The starting design was an 89-residue minibinder that laid two helices against its target, a DUF2218 domain-containing protein from Actinomycetes. All the complexes here were modeled, and the binding outcomes are predictions drawn from them, not measurements.

The target sequence was: MSGTPSAFPHPAPGETPVDRTAGRARAIGSRADVATTAPARYAKQLIAHLGRKVPFTGDAVTAPATAVIGAATAGIVVGEGVLTLEAAGDDEESVARVEQVLGSHLERFAQREGLTVRWVRDAGAPTATPVPPPEESA

The binder began as: SEEEDRRLLVQIAIVEAQLRTLAREQTITYAMYYRTAGEFERVKGIDEARAAELRQRMRILRFIAREIRQRRAALQVRLEELIMRRFAD

Folding the sequences together gives this model.
């Protein structure tokens, strides 16, 4: 009758406070490496513009610039001739929203250069995903 | 405006909470379904009255699971609209 589950995993005691903010692995990651001659300039534009809505930590040059957008984390990293955008979260929809926010803004800022952002999803470390009950024939 | 953005943040928080609740309800419903299906397999061909009861429970649980999935999908669409609106400019 009451199938009250205790089937969901419990975090280990030593993981809760510190690892959630700094060391916690997100289940789904996505990355776009955008070739450009002005990666630092675009990074600054993204941080300044999006920063009006969410706080960024880091400057993208000496440390990754990161922000929480919805339930996922956005990342911006300046490399040599490349701007790296990152999105990480626990579900696909949350990651996709960060991809859309970062990607659409960069493409708009870089319209003259014609940059396009192509995202590559990491193979996450999926924990057991519940399989939905089979559909009856409809 | 700053006031409009604040209202969007409240709406986003509400939808996110609803999605967390439904995710928990989905987990419970799926577990009940598969437990019921296991018992059904053990009694079919042996106790047909019990098997019929279990089959009816499975039908109900399947319907509930579908309802949860549909509501989660609608809330995800709403959440995307709210977030994209925050960053539309």
């Amino acid at each position: 009758m009451s199938g009250t589950p205790s089937a969901f995993p419990h975090p280990a005691p030593g993981e809760t406070p510190v690892d959630r903010t700094a060391g916690r692995a997100r289940a789904i990651g996505s990355r776009a490496d955008v070739a450009t001659t002005a990666p630092a300039r675009y990074a600054k534009q993204l941080i300044a513009h999006l920063g009006r809505k969410v706080p960024f930590t880091g400057d993208a040059v000496t440390a990754p610039a990161t922000a929480v957008i919805g339930a996922a984390t956005a990342g911006i990293v300046v490399g040599e001739g490349v701007l790296t955008l990152e999105a990480a979260g626990d579900d696909e929809e949350s990651v996709a929203r960060v991809e859309q926010v970062l990607g659409s803004h960069l493409e708009r800022f870089a319209q003259r250069e014609g940059l396009t952002v192509r995202w590559v999803r990491d193979a996450g470390a999926p924990t057991a995903t519940p399989v939905p009950p089979p559909e009856e024939s409809a | 405006s700053e006031e409009e953005d604040r209202r969007l943040l409240v709406q986003i928080a509400i939808v996110e909470a609803q999605l967390r609740t439904l995710a928990r309800e989905q987990t419970i419903t799926y577990a009940m379904y598969y437990r019921t299906a296991g018992e059904f397999e053990r009694v079919k061909g042996i106790d047909e009255a019990r098997a019929a009861e279990l089959r009816q429970r499975m039908r109900i649980l399947r319907f509930i699971a579908r309802e949860i999935r549909q509501r989660r999908a609608a809330l995800q669409v709403r959440l995307e609209e709210l977030i994209m609106r925050r960053f539309a400019d």

On the binder's first helix, Tyr30, Tyr33 and Tyr34 lined the target's proline-rich loop. The second helix ran past target Arg97 and set its Phe87 in a largely hydrophobic patch. Each candidate was made from the working design, the best so far, and compared with it.

The first candidate changed Glu16 to Arg and Asp89 to Pro, and ranked far lower. Glu16 had grazed target Gly70 and Ala71, while the backbone of terminal Asp89 had hydrogen-bonded to target His49, His105 and Arg108. No reliable pose emerged, and neither substitution could be blamed alone.

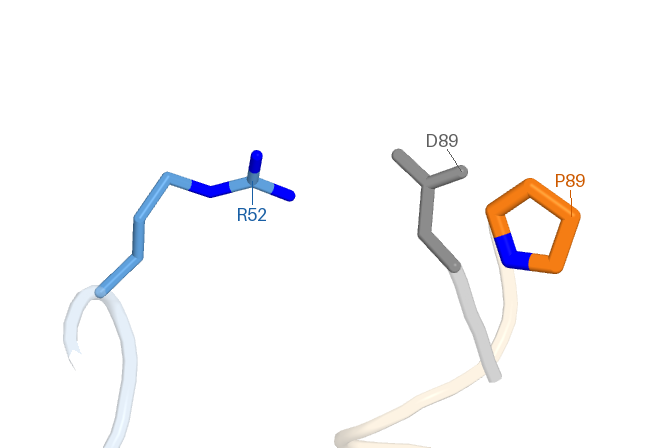
Asp89 to Pro is overlaid on the earlier pose near target Arg52, with the old side chain gray, the new one orange and the target blue. The close-ups each come from a single predicted structure, whose polar contacts are dashed; some don't hold up in repeat predictions, and the text doesn't count them.

Changing only Asp89 to Met was predicted to weaken binding greatly, and left the binder's placement uncertain. Although the old hydrogen bonds came from the backbone, an acidic side chain probably suited this basic corner of the target.

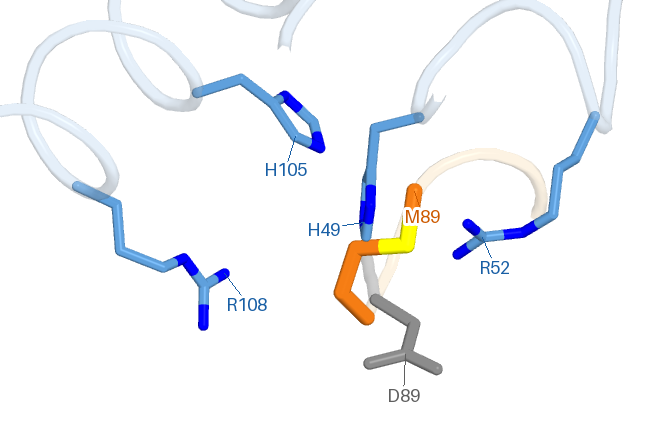
Asp89 to Met is shown with target His49, Arg52, His105 and Arg108.

With Ile83 to Trp and Phe87 to Thr, predicted affinity was much lower. Ile83 had rested on target Arg97, and Phe87 on target Leu50, Lys53, Ile69 and Val101. The new pose was unreliable, but small, polar threonine seemed unlikely to fill the ring's place, and tryptophan may have crowded its neighbors.

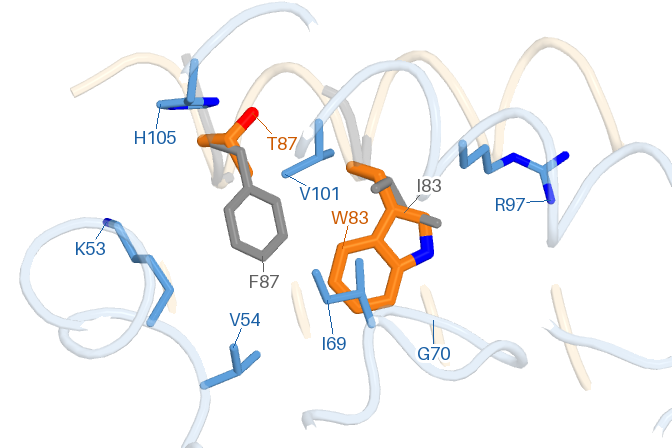
Phe87 to Thr and Ile83 to Trp are overlaid near target Lys53, Ile69, Arg97 and Val101.

Tyr34 to Trp with Ile83 to Lys was predicted to be strongly deleterious. Tyr34 had hydrogen-bonded to the backbone of target Val131 and Pro132. Tryptophan lacks its hydroxyl, and lysine would bring positive charge toward target Arg97, though without a dependable pose both explanations remained conjecture.

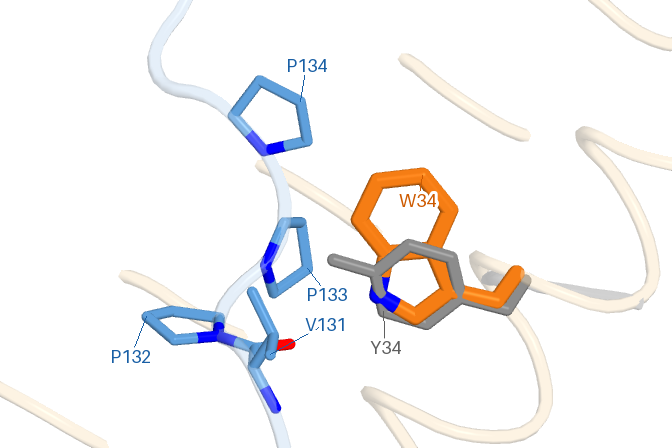
Tyr34 to Trp is overlaid beside target Val131 through Pro134.

Ile83 to Leu with Arg86 to Lys ranked far lower and gave no clear binding arrangement. Arg86, near the end of the second helix, had hydrogen-bonded to the backbone of target Lys53. The pair preserved hydrophobicity and charge, which suggested that shape mattered here too.

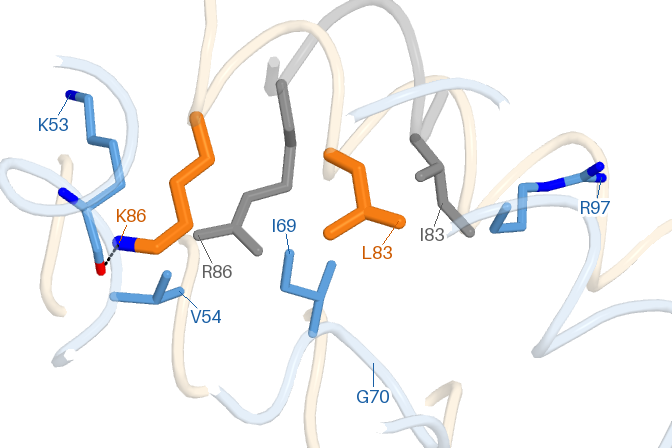
Ile83 to Leu and Arg86 to Lys appear with target Lys53, Ile69 and Arg97.

Next came Asp5 to Gln and Leu79 to Val, and predicted affinity fell sharply. Asp5, early in the first helix, had formed a salt bridge with target Lys53, and Leu79 had leaned on target Arg97. Losing the charge was one plausible cause, but the new contacts could not be established.

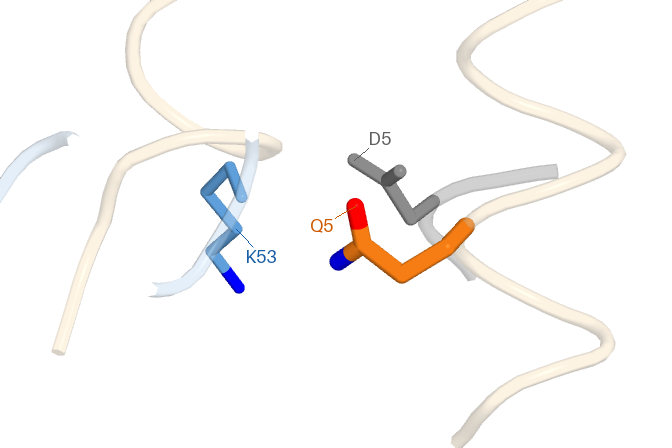
Asp5 to Gln is shown beside target Lys53.

Asp5 to Tyr with Asp89 to Thr was predicted to weaken binding severely. The candidate had no trustworthy pose. It removed an acid from each end of the chain, both near basic target residues, so poorer charge complementarity was a reasonable guess.

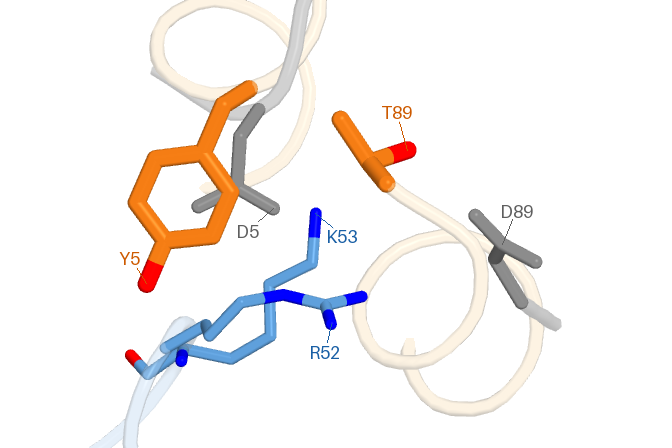
Asp89 to Thr and Asp5 to Tyr are overlaid near target Arg52 and Lys53.

Gln76 to Pro, on its own, ranked far lower. Glutamine had lain against target Glu93 and hydrogen-bonded to target Arg97 through both side chain and backbone. Proline lacks that side-chain amide and tends to disrupt helices, which may explain why no convincing complex formed.

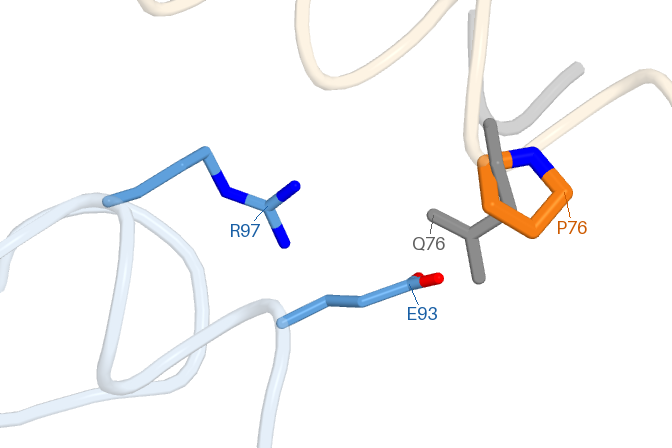
Gln76 to Pro appears with target Glu93 and Arg97.

For Glu16 to Tyr, predicted affinity was much lower. Glutamate's faint contact with target Gly70 and Ala71 hardly explained so large a loss. Perhaps a bulky ring had no room against that loop, though the pose was too uncertain to tell.

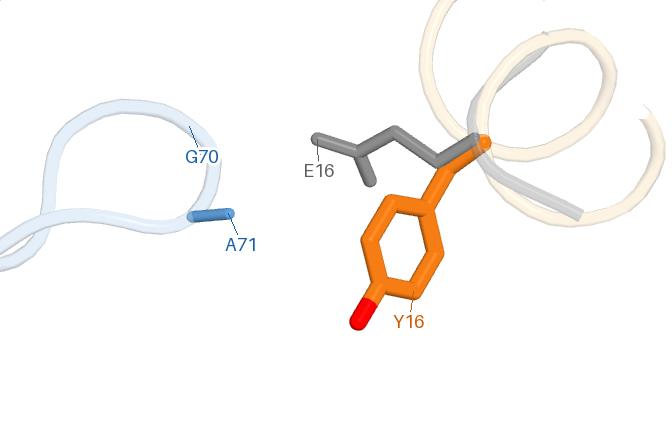
Glu16 to Tyr is overlaid beside target Gly70 and Ala71.

Tyr30 to Leu with Gln76 to Tyr was predicted to be highly deleterious. Tyr30 had covered target Pro130 through Pro133, and aromatic rings generally stack well on proline. Losing either that ring or glutamine's hydrogen bond to target Arg97 could have contributed; the new placement was unresolved.

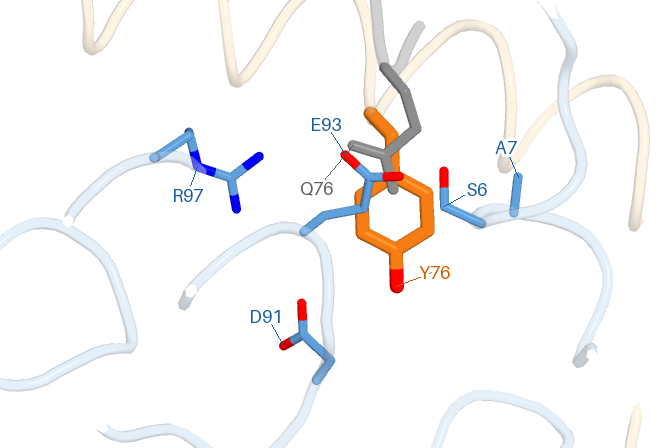
Gln76 to Tyr is shown with target Asp91, Glu93 and Arg97.

Arg86 to Leu was predicted to strengthen binding greatly, and this candidate became the working design. Where arginine had hydrogen-bonded to the backbone of target Lys53, leucine lay against that residue and bonded to it through its own backbone. A neutral, hydrophobic side chain probably suited the lysine's hydrocarbon stem better than another positive charge did. Elsewhere, binder Asp5 gained packing against the same lysine, while binder Glu16 settled on target Gly70 and hydrogen-bonded to the backbone of target Ala71.

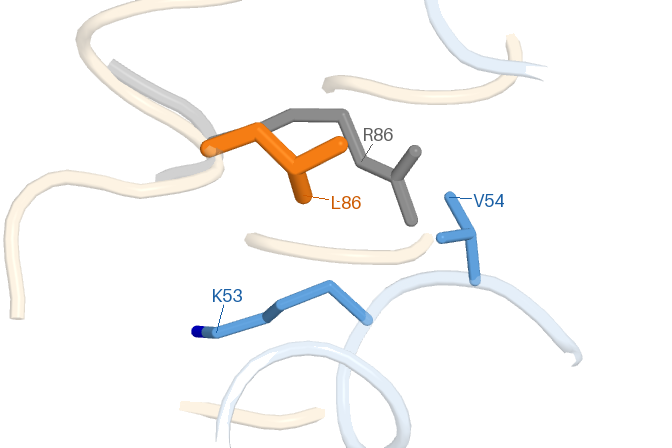
Arg86 to Leu appears beside target Lys53 and Val54.

Gln76 to Asn ranked lower than this new working design. Asparagine still touched target Glu93 but lost the hydrogen bond to target Arg97, presumably because it is one carbon shorter. An added contact between binder Arg62 and target Pro133 did not compensate.

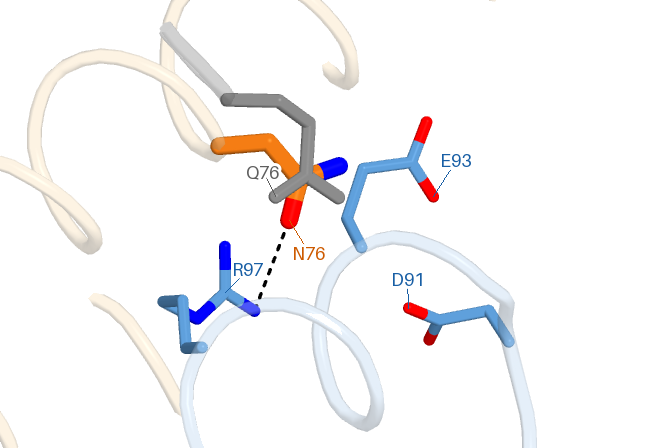
Gln76 to Asn is shown with target Asp91, Glu93 and Arg97.

Arg62 to Met together with Leu86 to Met lowered predicted affinity. Met86 kept leucine's contacts with target Lys53, while position 62, on the second helix, traded target Glu136 for Pro133 and Glu135. Binder Tyr30, Ala65 and Arg69 each lost some packing along the proline-rich loop. That hinted at a looser fit there, although neither substitution was isolated.

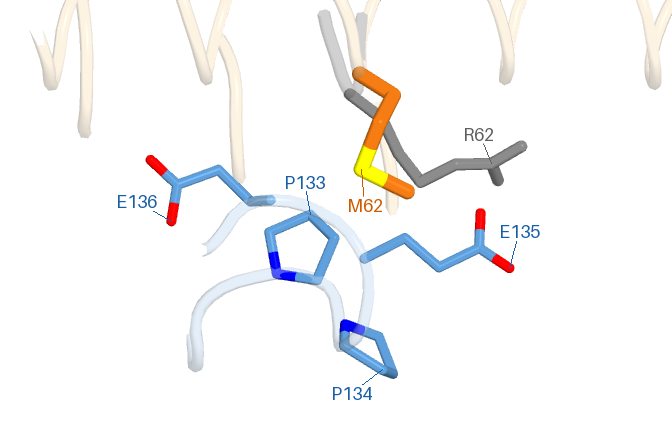
Arg62 to Met appears alongside target Pro133 through Glu136.

Glu16 to Val with Phe63 to Arg ranked higher, and both were carried forward. Valine nestled against target Gly70 and Ala71, suggesting that a compact, nonpolar side chain fitted where larger ones had fared poorly. Position 63 made no lasting target contact before or after, but an indirect contribution remained possible. Binder Gln76 gained a hydrogen bond to target Asp91, and binder Glu80 a salt bridge to target Arg97, while binder Ile83 lost its packing on that arginine.

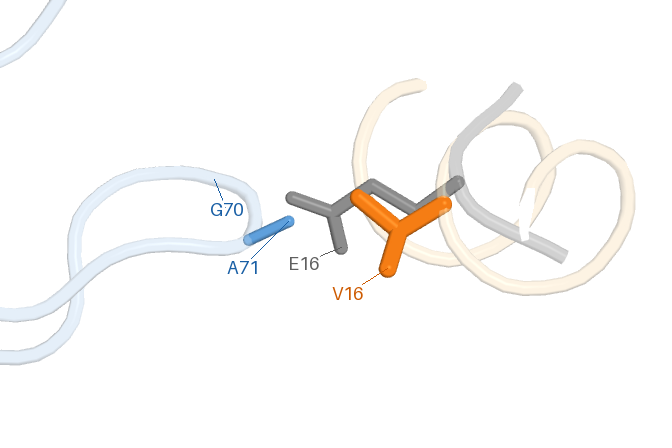
Glu16 to Val is shown with target Gly70 and Ala71.

Arg66 to Met with Ile83 to Leu was predicted to be deleterious. Methionine gave up a salt bridge to target Glu135, while leucine pressed on target Ile69, Gly70 and Arg97, which isoleucine had only brushed. The binder shifted, and despite some new contacts, its Arg69 also lost a salt bridge to target Glu135. The extra packing apparently did not repay the lost charge pairs.

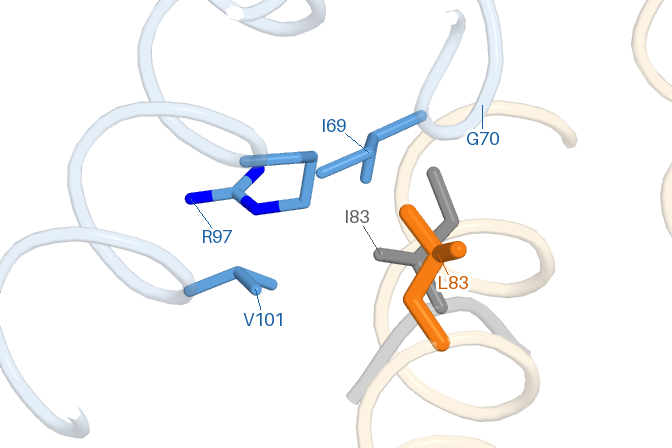
Ile83 to Leu appears among target Ile69, Gly70, Arg97 and Val101.

Leu79 to Ala with Glu80 to Thr was predicted to be beneficial, and the pair entered the working design. Alanine nearly let go of target Arg97, and threonine replaced the salt bridge to it with a hydrogen bond while still packing there. Meanwhile binder Ile83 gained contact with target Ile69 and Arg97, and binder Met84 with target Val101. The smaller side chains may have let the helix seat more snugly.

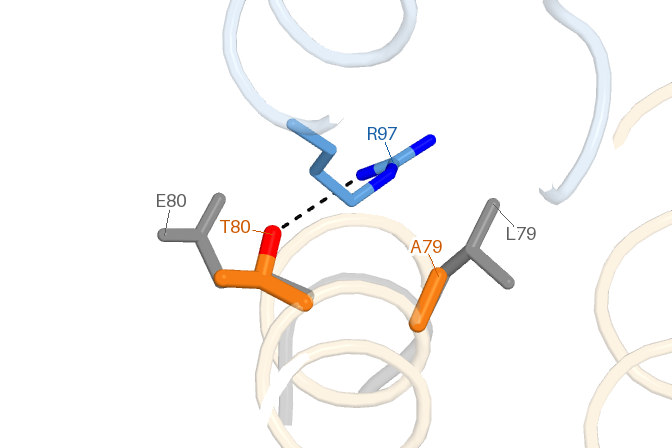
Glu80 to Thr and Leu79 to Ala are shown beside target Arg97.

After Asp5 to Arg and Thr80 to Ser, predicted affinity was far lower. Arg5 touched target Lys53 and hydrogen-bonded to its backbone, but like charges now stood in place of a salt bridge. Serine kept threonine's contacts with target Arg97, although binder Ile83 and Met84 lost their hold on target Ile69 and Val101, respectively. Charge reversal seemed the likelier cause, but serine could have shared in it.

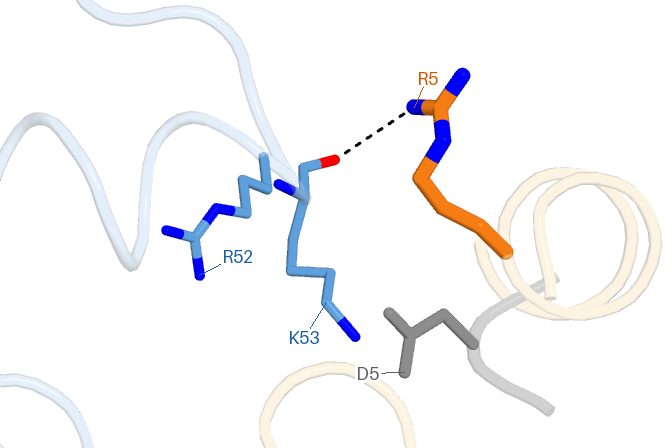
Asp5 to Arg appears with target Arg52 and Lys53.

Ile83 to Val with Phe87 to Ile ranked far lower, with no credible pose. Ile83 had spanned target Ile69 and Arg97, and the Phe87 ring had reached target Leu50, Lys53, Val54, Ile69 and Val101. Both replacements were hydrophobic but smaller, and may have left this surface underfilled.

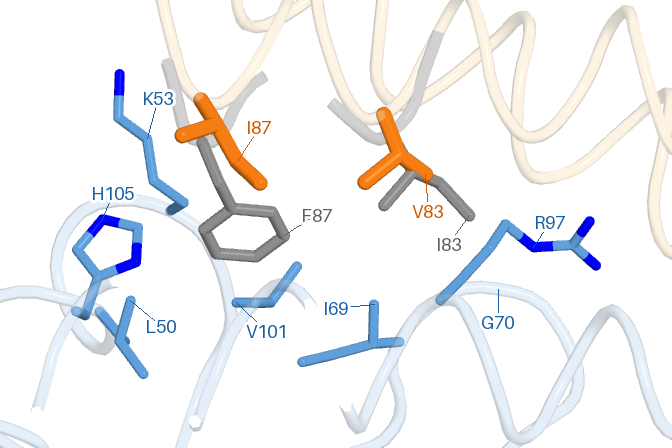
Phe87 to Ile and Ile83 to Val are overlaid near target Leu50, Ile69, Arg97 and Val101.

The best design overall carried Glu16 to Val, Phe63 to Arg, Leu79 to Ala, Glu80 to Thr and Arg86 to Leu. Its predicted affinity was far higher than the starting design's, and its interface was modeled with confidence.

Its sequence was: SEEEDRRLLVQIAIVVAQLRTLAREQTITYAMYYRTAGEFERVKGIDEARAAELRQRMRILRRIAREIRQRRAALQVRATELIMRLFAD

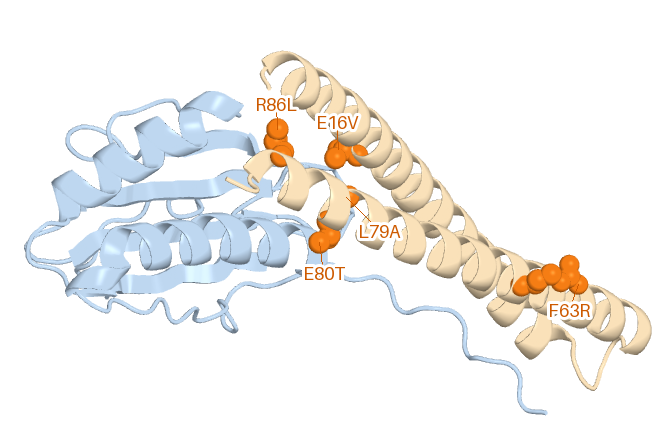
The whole final complex shows the target in pale blue and the binder in pale orange, with side chains that differ from the start as orange spheres.

Taken together, the predictions favored a binder with closely fitted hydrophobic side chains at the end of its second helix: Phe87 in the patch around target Leu50, Ile69 and Val101, Ile83 and Met84 beside it, and Leu86 against target Lys53. They favored acids at binder positions 5 and 89, near target Lys53, and arginines at 62, 66 and 69, facing target Glu135 and Glu136. Along the target's proline-rich loop, the binder's tyrosines at 30, 33 and 34 carried the interface. Target Arg97 was best served by a glutamine at binder position 76 and, judging from paired substitutions, by small residues at 79 and 80; similar evidence supported valine at 16.

The choices to avoid, by these predictions, were bulk at binder position 16, proline or a shortened amide at 76, positive charge at 86 and loss of the acid at 89. Positive charge at 5 and a smaller residue at 87 also looked unfavorable, though each was seen only alongside another substitution.